Mutating a minibinder against a bacterial GIY-YIG domain-containing protein

We start with a helical minibinder of 82 residues, which lays its fourth helix across a bacterial GIY-YIG domain-containing protein, with its first helix lending support. The structures here are all models, so every effect on binding drawn from them is a prediction and not a measurement.

Here is the target: MPSRRSVWVYILASRTRVLYTGVTNNIERRLNEHREGAPGSFTARYRARRLVHLEEYPNARDAIAREKQIKAWRREKKRALIEAENPEWRDLAAPEAER

And here is the starting binder: MDILERLREIRKIIFKDPRRGKEELIELLREYAEIVDDPELKEYLYKSIEELNAAEDDQDKIVQVIFNVIDRVNLYKMENGQ

Structure prediction before any mutation:
Amino acid sequence: MPSRRSVWVYILASRTRVLYTGVTNNIERRLNEHREGAPGSFTARYRARRLVHLEEYPNARDAIAREKQIKAWRREKKRALIEAENPEWRDLAAPEAER
Amino acid sequence: MDILERLREIRKIIFKDPRRGKEELIELLREYAEIVDDPELKEYLYKSIEELNAAEDDQDKIVQVIFNVIDRVNLYKMENGQ
């Protein structure tokens, strides 16, 4: 039996480190969408976005509450969250050889 | 047409014409929010409309909103066995 599906809270950073917070039940699809860019056209902006933070939750309620909390934070607090485990702002979606 | 299918079609429009796609998204979110019974999803949908209005013509922000909306609707359907 598949376990209850994980729900992910994530932060993306643009090349200029504009931060985008989101929540999804399909992190692999979301990562592919950010890597491949927009359907029907390629834009370097979407391929340049990096997955800089990721949290896994066992249910949607907890993940949604966390995403709302993070969205309300000022940039400096989001930066502190990212840097606690990813001080170099590496792209967590990239293969290890490209980090 | 199913709400997720309508959202995915609007996403295609946003990539070509972000202003038109945003207008269609706002219209859809208002319609959906009026029929949704879940107060948390309803609040989320209205907040998304506010984010779209504040985004003006910023395609990056509009795209992020529609991805988030699609995922939030998927989460809602998952929780309700749909």

Let's walk along the binder's helix 4. Asp60 forms salt bridges with the target's Arg45 and Arg49, while Val63 and Gln64 rest on target Tyr46 and Tyr20. In the middle, Phe67 lies against target Arg30 and Glu33, and Asp71 pairs with target Arg29 and Arg30. Farther on, Leu75 sits in a mostly hydrophobic patch made of the target's Val7, Val23, Asn25, Ala60 and Ile64. From helix 1, Arg11 reaches target Glu33 and Phe15 meets target Ala38. Each new design is built on, and compared with, the best so far, which we'll call the reference.

We begin with F15H+E79D, which ranks worse than the start. Where the binder's Phe15 rested on target Ala38, histidine only grazes target Phe42. Binder Glu79 lay against target Ala60, and the shorter aspartate hardly reaches it. The salt bridge from binder Asp60 to target Arg49 also goes. Looser contact at both mutated sites may be the cause, and we keep the start.

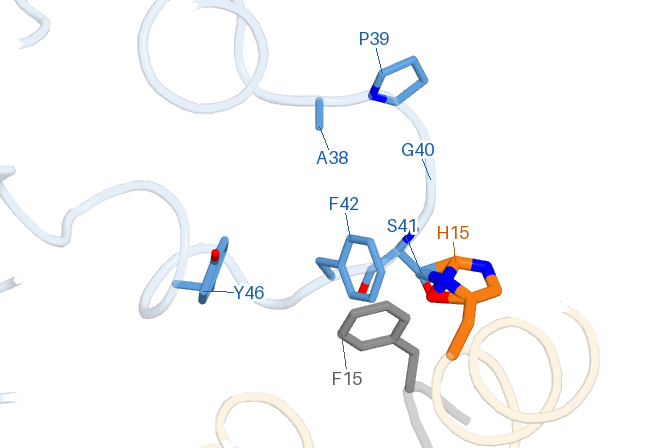
F15H near target Ala38, Phe42 and Tyr46, with the old side chain in gray, the new one in orange and target residues in blue. The close-ups each come from a single predicted structure, whose polar contacts are dashed; the text goes by what most predictions agree on, which may be fewer bonds.

Next is F67S+R72D, and computed binding goes down sharply. The model cannot place this binder reliably, so we can reason only from what is removed. Serine has little of the surface that Phe67 offered to target Arg30 and Glu33, and aspartate lacks the long chain that Arg72 laid on target Ile64.

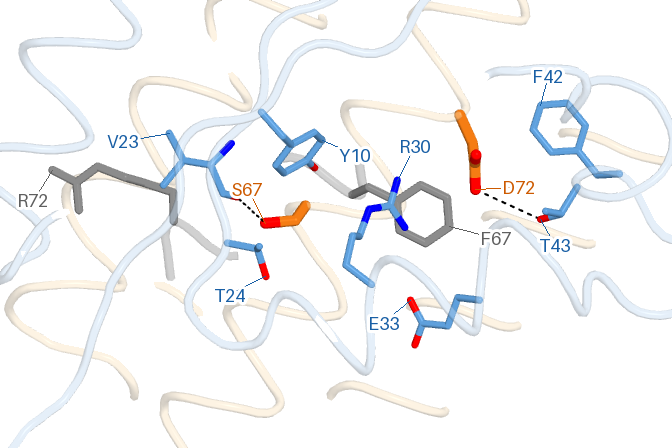
F67S+R72D, with target residues including Val23, Arg30 and Glu33.

D71S+N74E comes out ahead in the prediction. The binder's Asn74 only brushed target Asn25 and Arg29, but Glu74 takes over the salt bridges to target Arg29 and Arg30 that Asp71 used to make. Ser71, meanwhile, hydrogen bonds to Arg30 and to the backbone of target Val23. The negative charge has moved one helical turn, which plausibly keeps the arginines paired while letting a smaller group fit against the target's strand. Both mutations go into the reference.

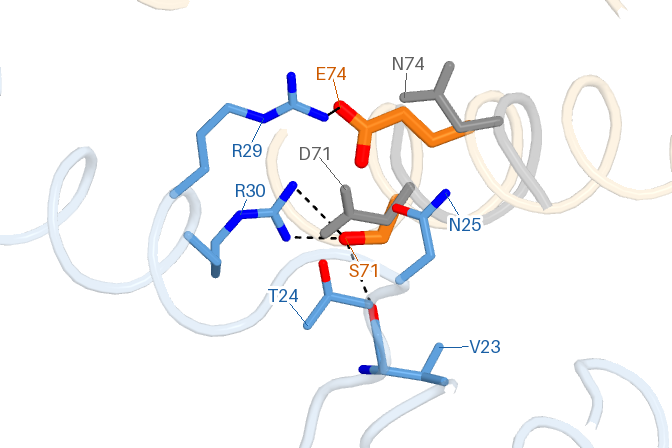
D71S+N74E beside target Val23, Thr24, Asn25, Arg29 and Arg30.

With D60E+N68F, the design scores far below the new reference. Binder Glu60 keeps the salt bridge to target Arg49 but drops the one to Arg45. Binder Asn68 was hydrogen bonded to target Tyr20, whereas phenylalanine lies against target Thr21 and Gly22. Trading a polar bond for a bulky ring may be costly here, though this pair alone cannot tell us.

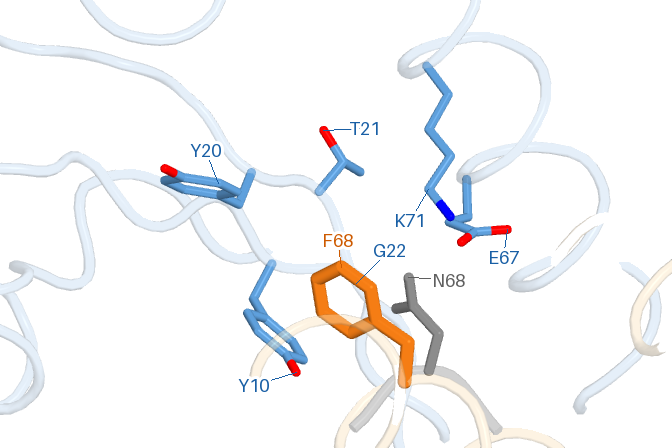
N68F among target Tyr20, Thr21, Gly22 and Glu67.

Now take E74A+L75F, which ranks far worse. No dependable binding arrangement emerges. Alanine cannot pair with target Arg29 and Arg30 as Glu74 did. Phenylalanine is still hydrophobic, but its rigid ring may not fit where leucine nestled among target Val7, Val23 and Ile64.

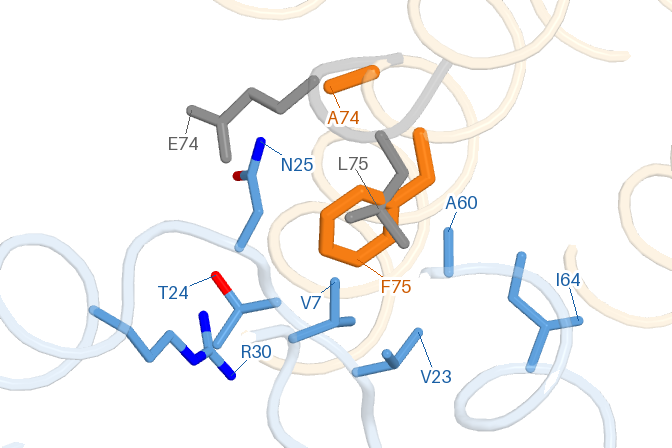
E74A+L75F, with target Val7, Val23, Arg30, Ala60 and Ile64.

F15M+S71F comes out far behind in the prediction, and its position on the target is uncertain. In the reference, binder Phe15 spreads over target Gly37, Ala38, Phe42, Thr43 and Tyr46, a surface that methionine may cover less well. At position 71, phenylalanine gives up serine's hydrogen bonding hydroxyl and probably crowds the target's strand at Val23.

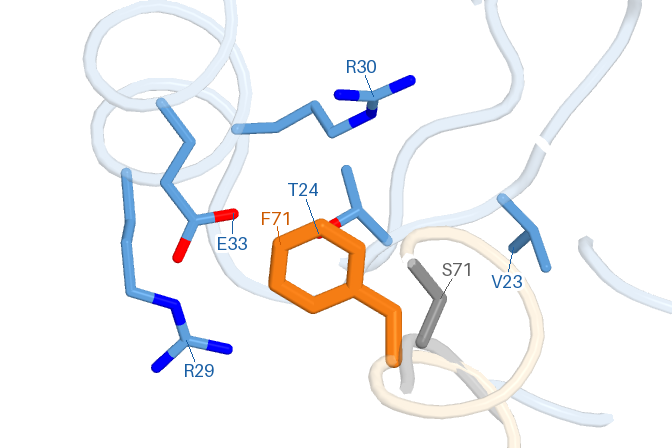
S71F next to target Val23, Thr24, Arg29 and Arg30.

For R72K+L75R, computed binding falls a long way. We have no trustworthy complex to inspect. Lysine preserves the charge and much of the length that Arg72 brought to target Ile64, so suspicion falls mainly on Arg75, which would push a charge into the target's hydrophobic patch.

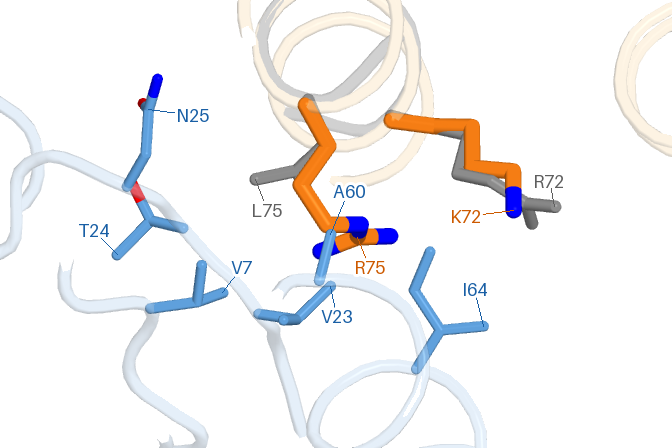
R72K+L75R laid onto the earlier design's pose, with target Val7, Val23, Ala60 and Ile64.

Then comes E74Q+E79M, scoring far below the reference. Binder Met79 rests on target Ala60, as the glutamate did. Gln74 is nearly the same shape as Glu74 but is neutral, and the salt bridges to target Arg29 and Arg30 give way to a hydrogen bond with Arg30. This suggests that the charge itself matters at position 74.

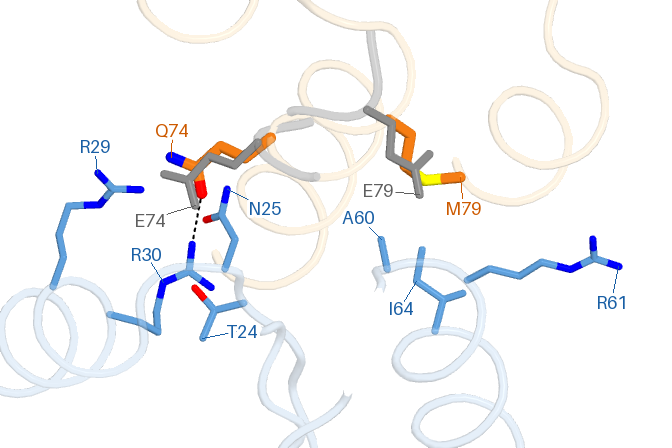
E74Q+E79M, with target Arg29, Arg30, Ala60 and Ile64.

Q64E+S71R ranks far worse, and the model settles on no convincing placement. The mutation at 64 puts a charge where neutral glutamine lay on target Tyr20. The one at 71 replaces a small hydrogen bonding group with a long, positive side chain beside target Arg29 and Arg30, where both crowding and repulsion seem likely.

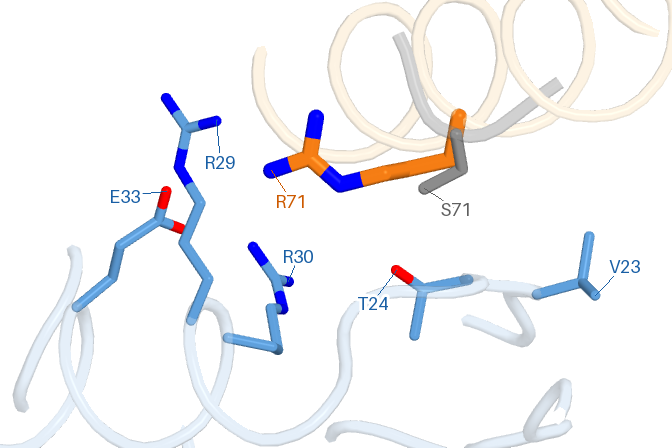
S71R alongside target Val23, Arg29, Arg30 and Glu33.

With R72V+L75H, computed binding goes down steeply. Here too, the bound geometry is unresolved. Valine may be too short to reach target Ile64 as Arg72 did, and histidine offers a polar ring to the patch that held the purely hydrophobic side chain of Leu75.

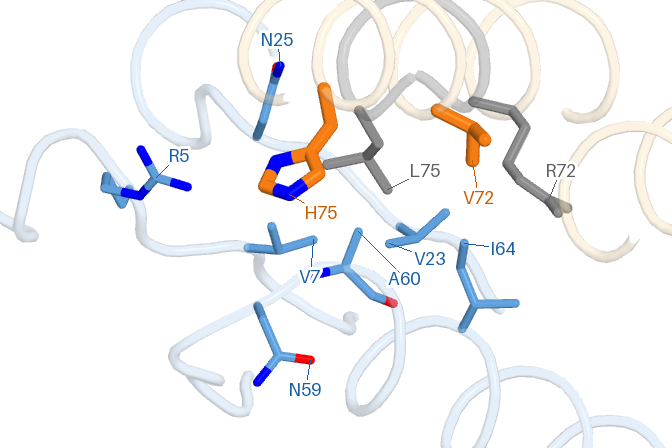
R72V+L75H, with target Val7, Val23, Asn25, Ala60 and Ile64.

The prediction puts F67D+M78L far behind. Binder Leu78 touches target Asn25 just as methionine did, so the visible change is at 67. Phenylalanine lay against target Arg30, Glu33, His34 and Tyr46. Aspartate makes a hydrogen bond to Tyr46, but gives up that packing and brings its negative charge close to Glu33, a likely source of the drop. The salt bridges from binder Arg11 to target Glu33 and from binder Asp60 to target Arg49 disappear as well.

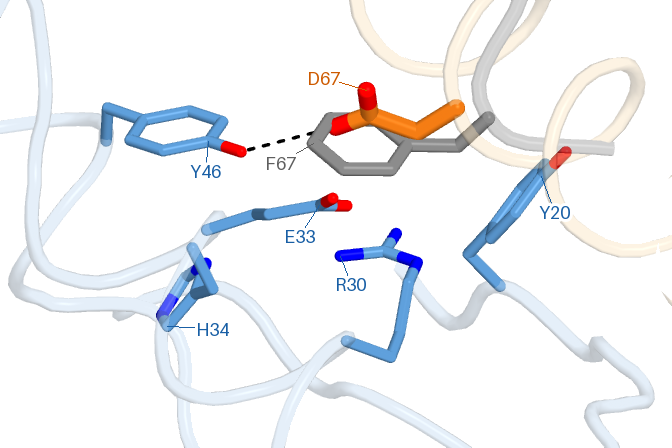
F67D amid target Arg30, Glu33, His34 and Tyr46.

K12W+V63Y scores far below the reference. Binder Trp12 settles on target Gly37 and Ala38, where lysine made only glancing contact. Binder Val63 touched both Phe42 and Tyr46 of the target, while the larger tyrosine keeps only Phe42. Target Glu33 also switches its salt bridge from binder Arg11 to Arg8. A poorer fit at 63 is possible, but these contacts don't explain so large a fall.

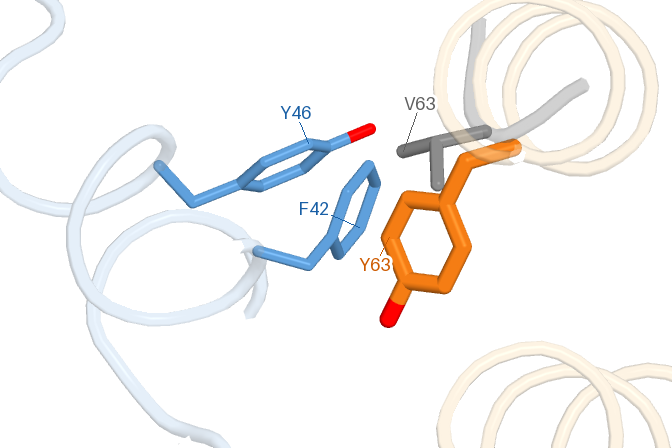
V63Y beside target Phe42 and Tyr46.

Next, R8Y+D60E ranks better. The binder's Arg8 sat near target Arg29, positive against positive, and neutral tyrosine merely skims that residue, so relief of repulsion is a reasonable reading. Binder Lys16 also gains contact with target Ala38. Glu60 behaves as before, holding target Arg49 and Phe42 while letting go of Arg45. Its presence here suggests that N68F was the main trouble in the earlier pair, without showing that D60E helps on its own. We carry R8Y+D60E forward.

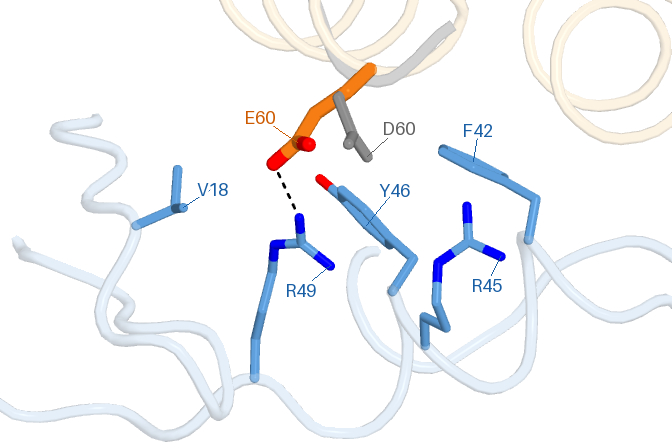
D60E, with target Phe42, Arg45, Tyr46 and Arg49.

With Y44Q+F67L, computed binding goes up. On the binder's helix 3, Tyr44 had no lasting contact with the target, and glutamine only just reaches target Lys68. Leu67 keeps the packing on target Arg30, Glu33 and His34, though not Tyr46. Helix 1 adjusts too: Tyr8 now lies against target Glu33 and hydrogen bonds to it, while Phe15 leaves target Phe42. Binder Arg11 trades its salt bridge with Glu33 for a bond to that residue's backbone, and no longer sits close to target Arg30. Perhaps the smaller leucine lets helix 1 settle more comfortably, but neither mutation is tested alone. This design becomes the reference.

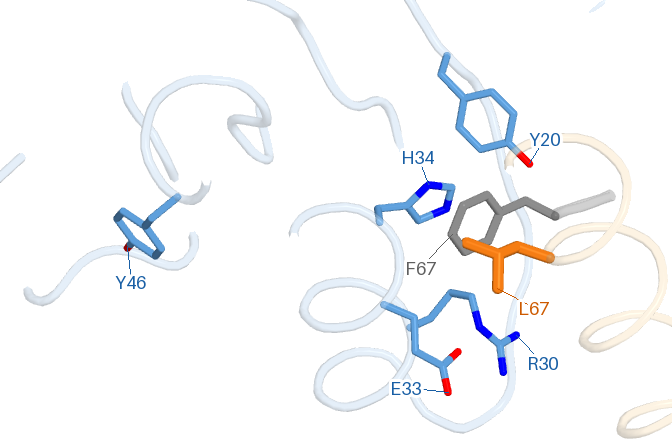
F67L among target Tyr20, Arg30, Glu33, His34 and Tyr46.

Y8H+E79M comes out about level in the prediction. Binder His8 loses tyrosine's hydrogen bond and packing with target Glu33, but binder Arg11 recovers its salt bridge there, which may compensate. Met79 stays on target Ala60 without glutamate's hydrogen bond to the backbone. The reference is unchanged, and seeing E79M tolerated here strengthens the case against E74Q in the earlier pair.

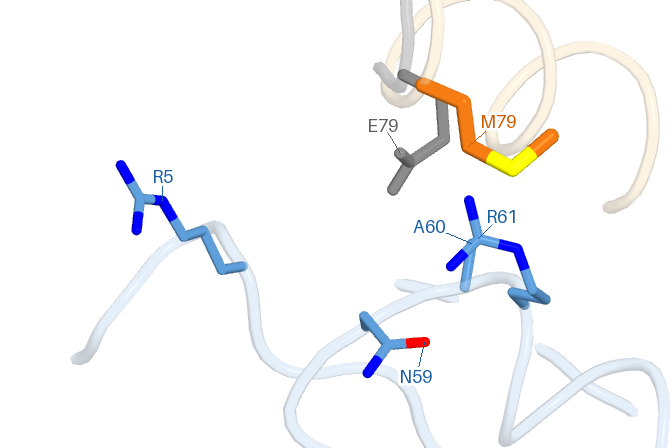
E79M near target Arg5, Asn59, Ala60 and Arg61.

E74G+L75R ranks far worse, with no reliable model of the complex. Glycine removes the charge that paired with target Arg29 and Arg30, and it tends to destabilize helices. Arginine again replaces the leucine that faced target Val7, Val23 and Ile64. Either change could account for the loss.

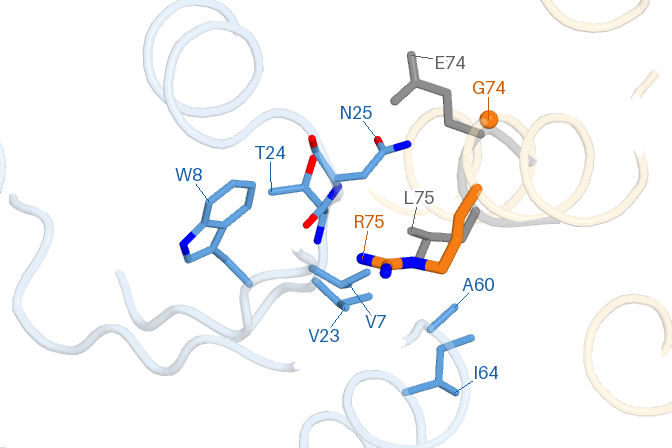
E74G+L75R laid onto the earlier design's pose, with target Val7, Val23, Asn25, Ala60 and Ile64.

The best design overall therefore combines D71S+N74E, R8Y+D60E and Y44Q+F67L. It ranks far better than the start, and its interface is predicted with confidence.

Its sequence is: MDILERLYEIRKIIFKDPRRGKEELIELLREYAEIVDDPELKEQLYKSIEELNAAEDDQEKIVQVILNVISRVELYKMENGQ

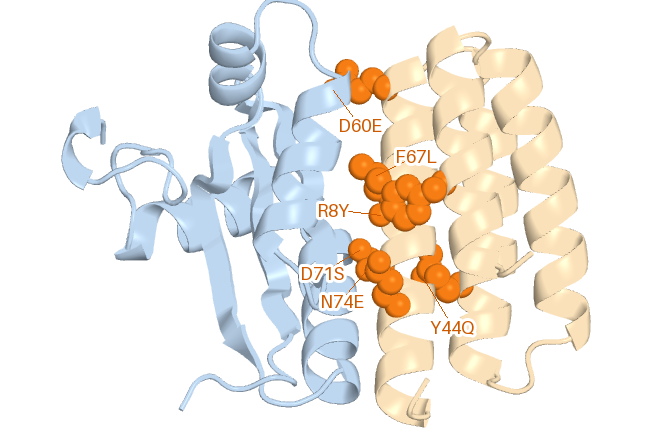
The whole final complex, with the target in pale blue, the binder in pale orange and the side chains that differ from the start as orange spheres.

So what does this target want from a binder? Since the mutations come in pairs, the lessons for single positions are inferences, but they center on helix 4. The predictions favor leucine at 75, in the target's patch around Val7, Val23, Ala60 and Ile64. They favor a negative glutamate at 74, facing target Arg29 and Arg30, with a small serine at 71 bonding to Arg30 and the backbone of target Val23. At 67 they favor a hydrophobic side chain against target Arg30, Glu33 and His34, and leucine is large enough.

Around that core, the favored binder has an acidic residue at 60 for target Arg49, Gln64 on target Tyr20, a polar Asn68 bonded to target Glu67, and Arg72 lying on target Ile64. On helix 1, it has a neutral residue at 8 and arginine at 11, both meeting target Glu33. Position 79 appears more forgiving.

The predictions advise against rings or positive charge at 71 and 75, against neutralizing 74, and against a small polar or acidic residue at 67. They also suggest caution with bulky aromatics at 63 and 68, and with any positive side chain brought close to the target's Arg29 and Arg30.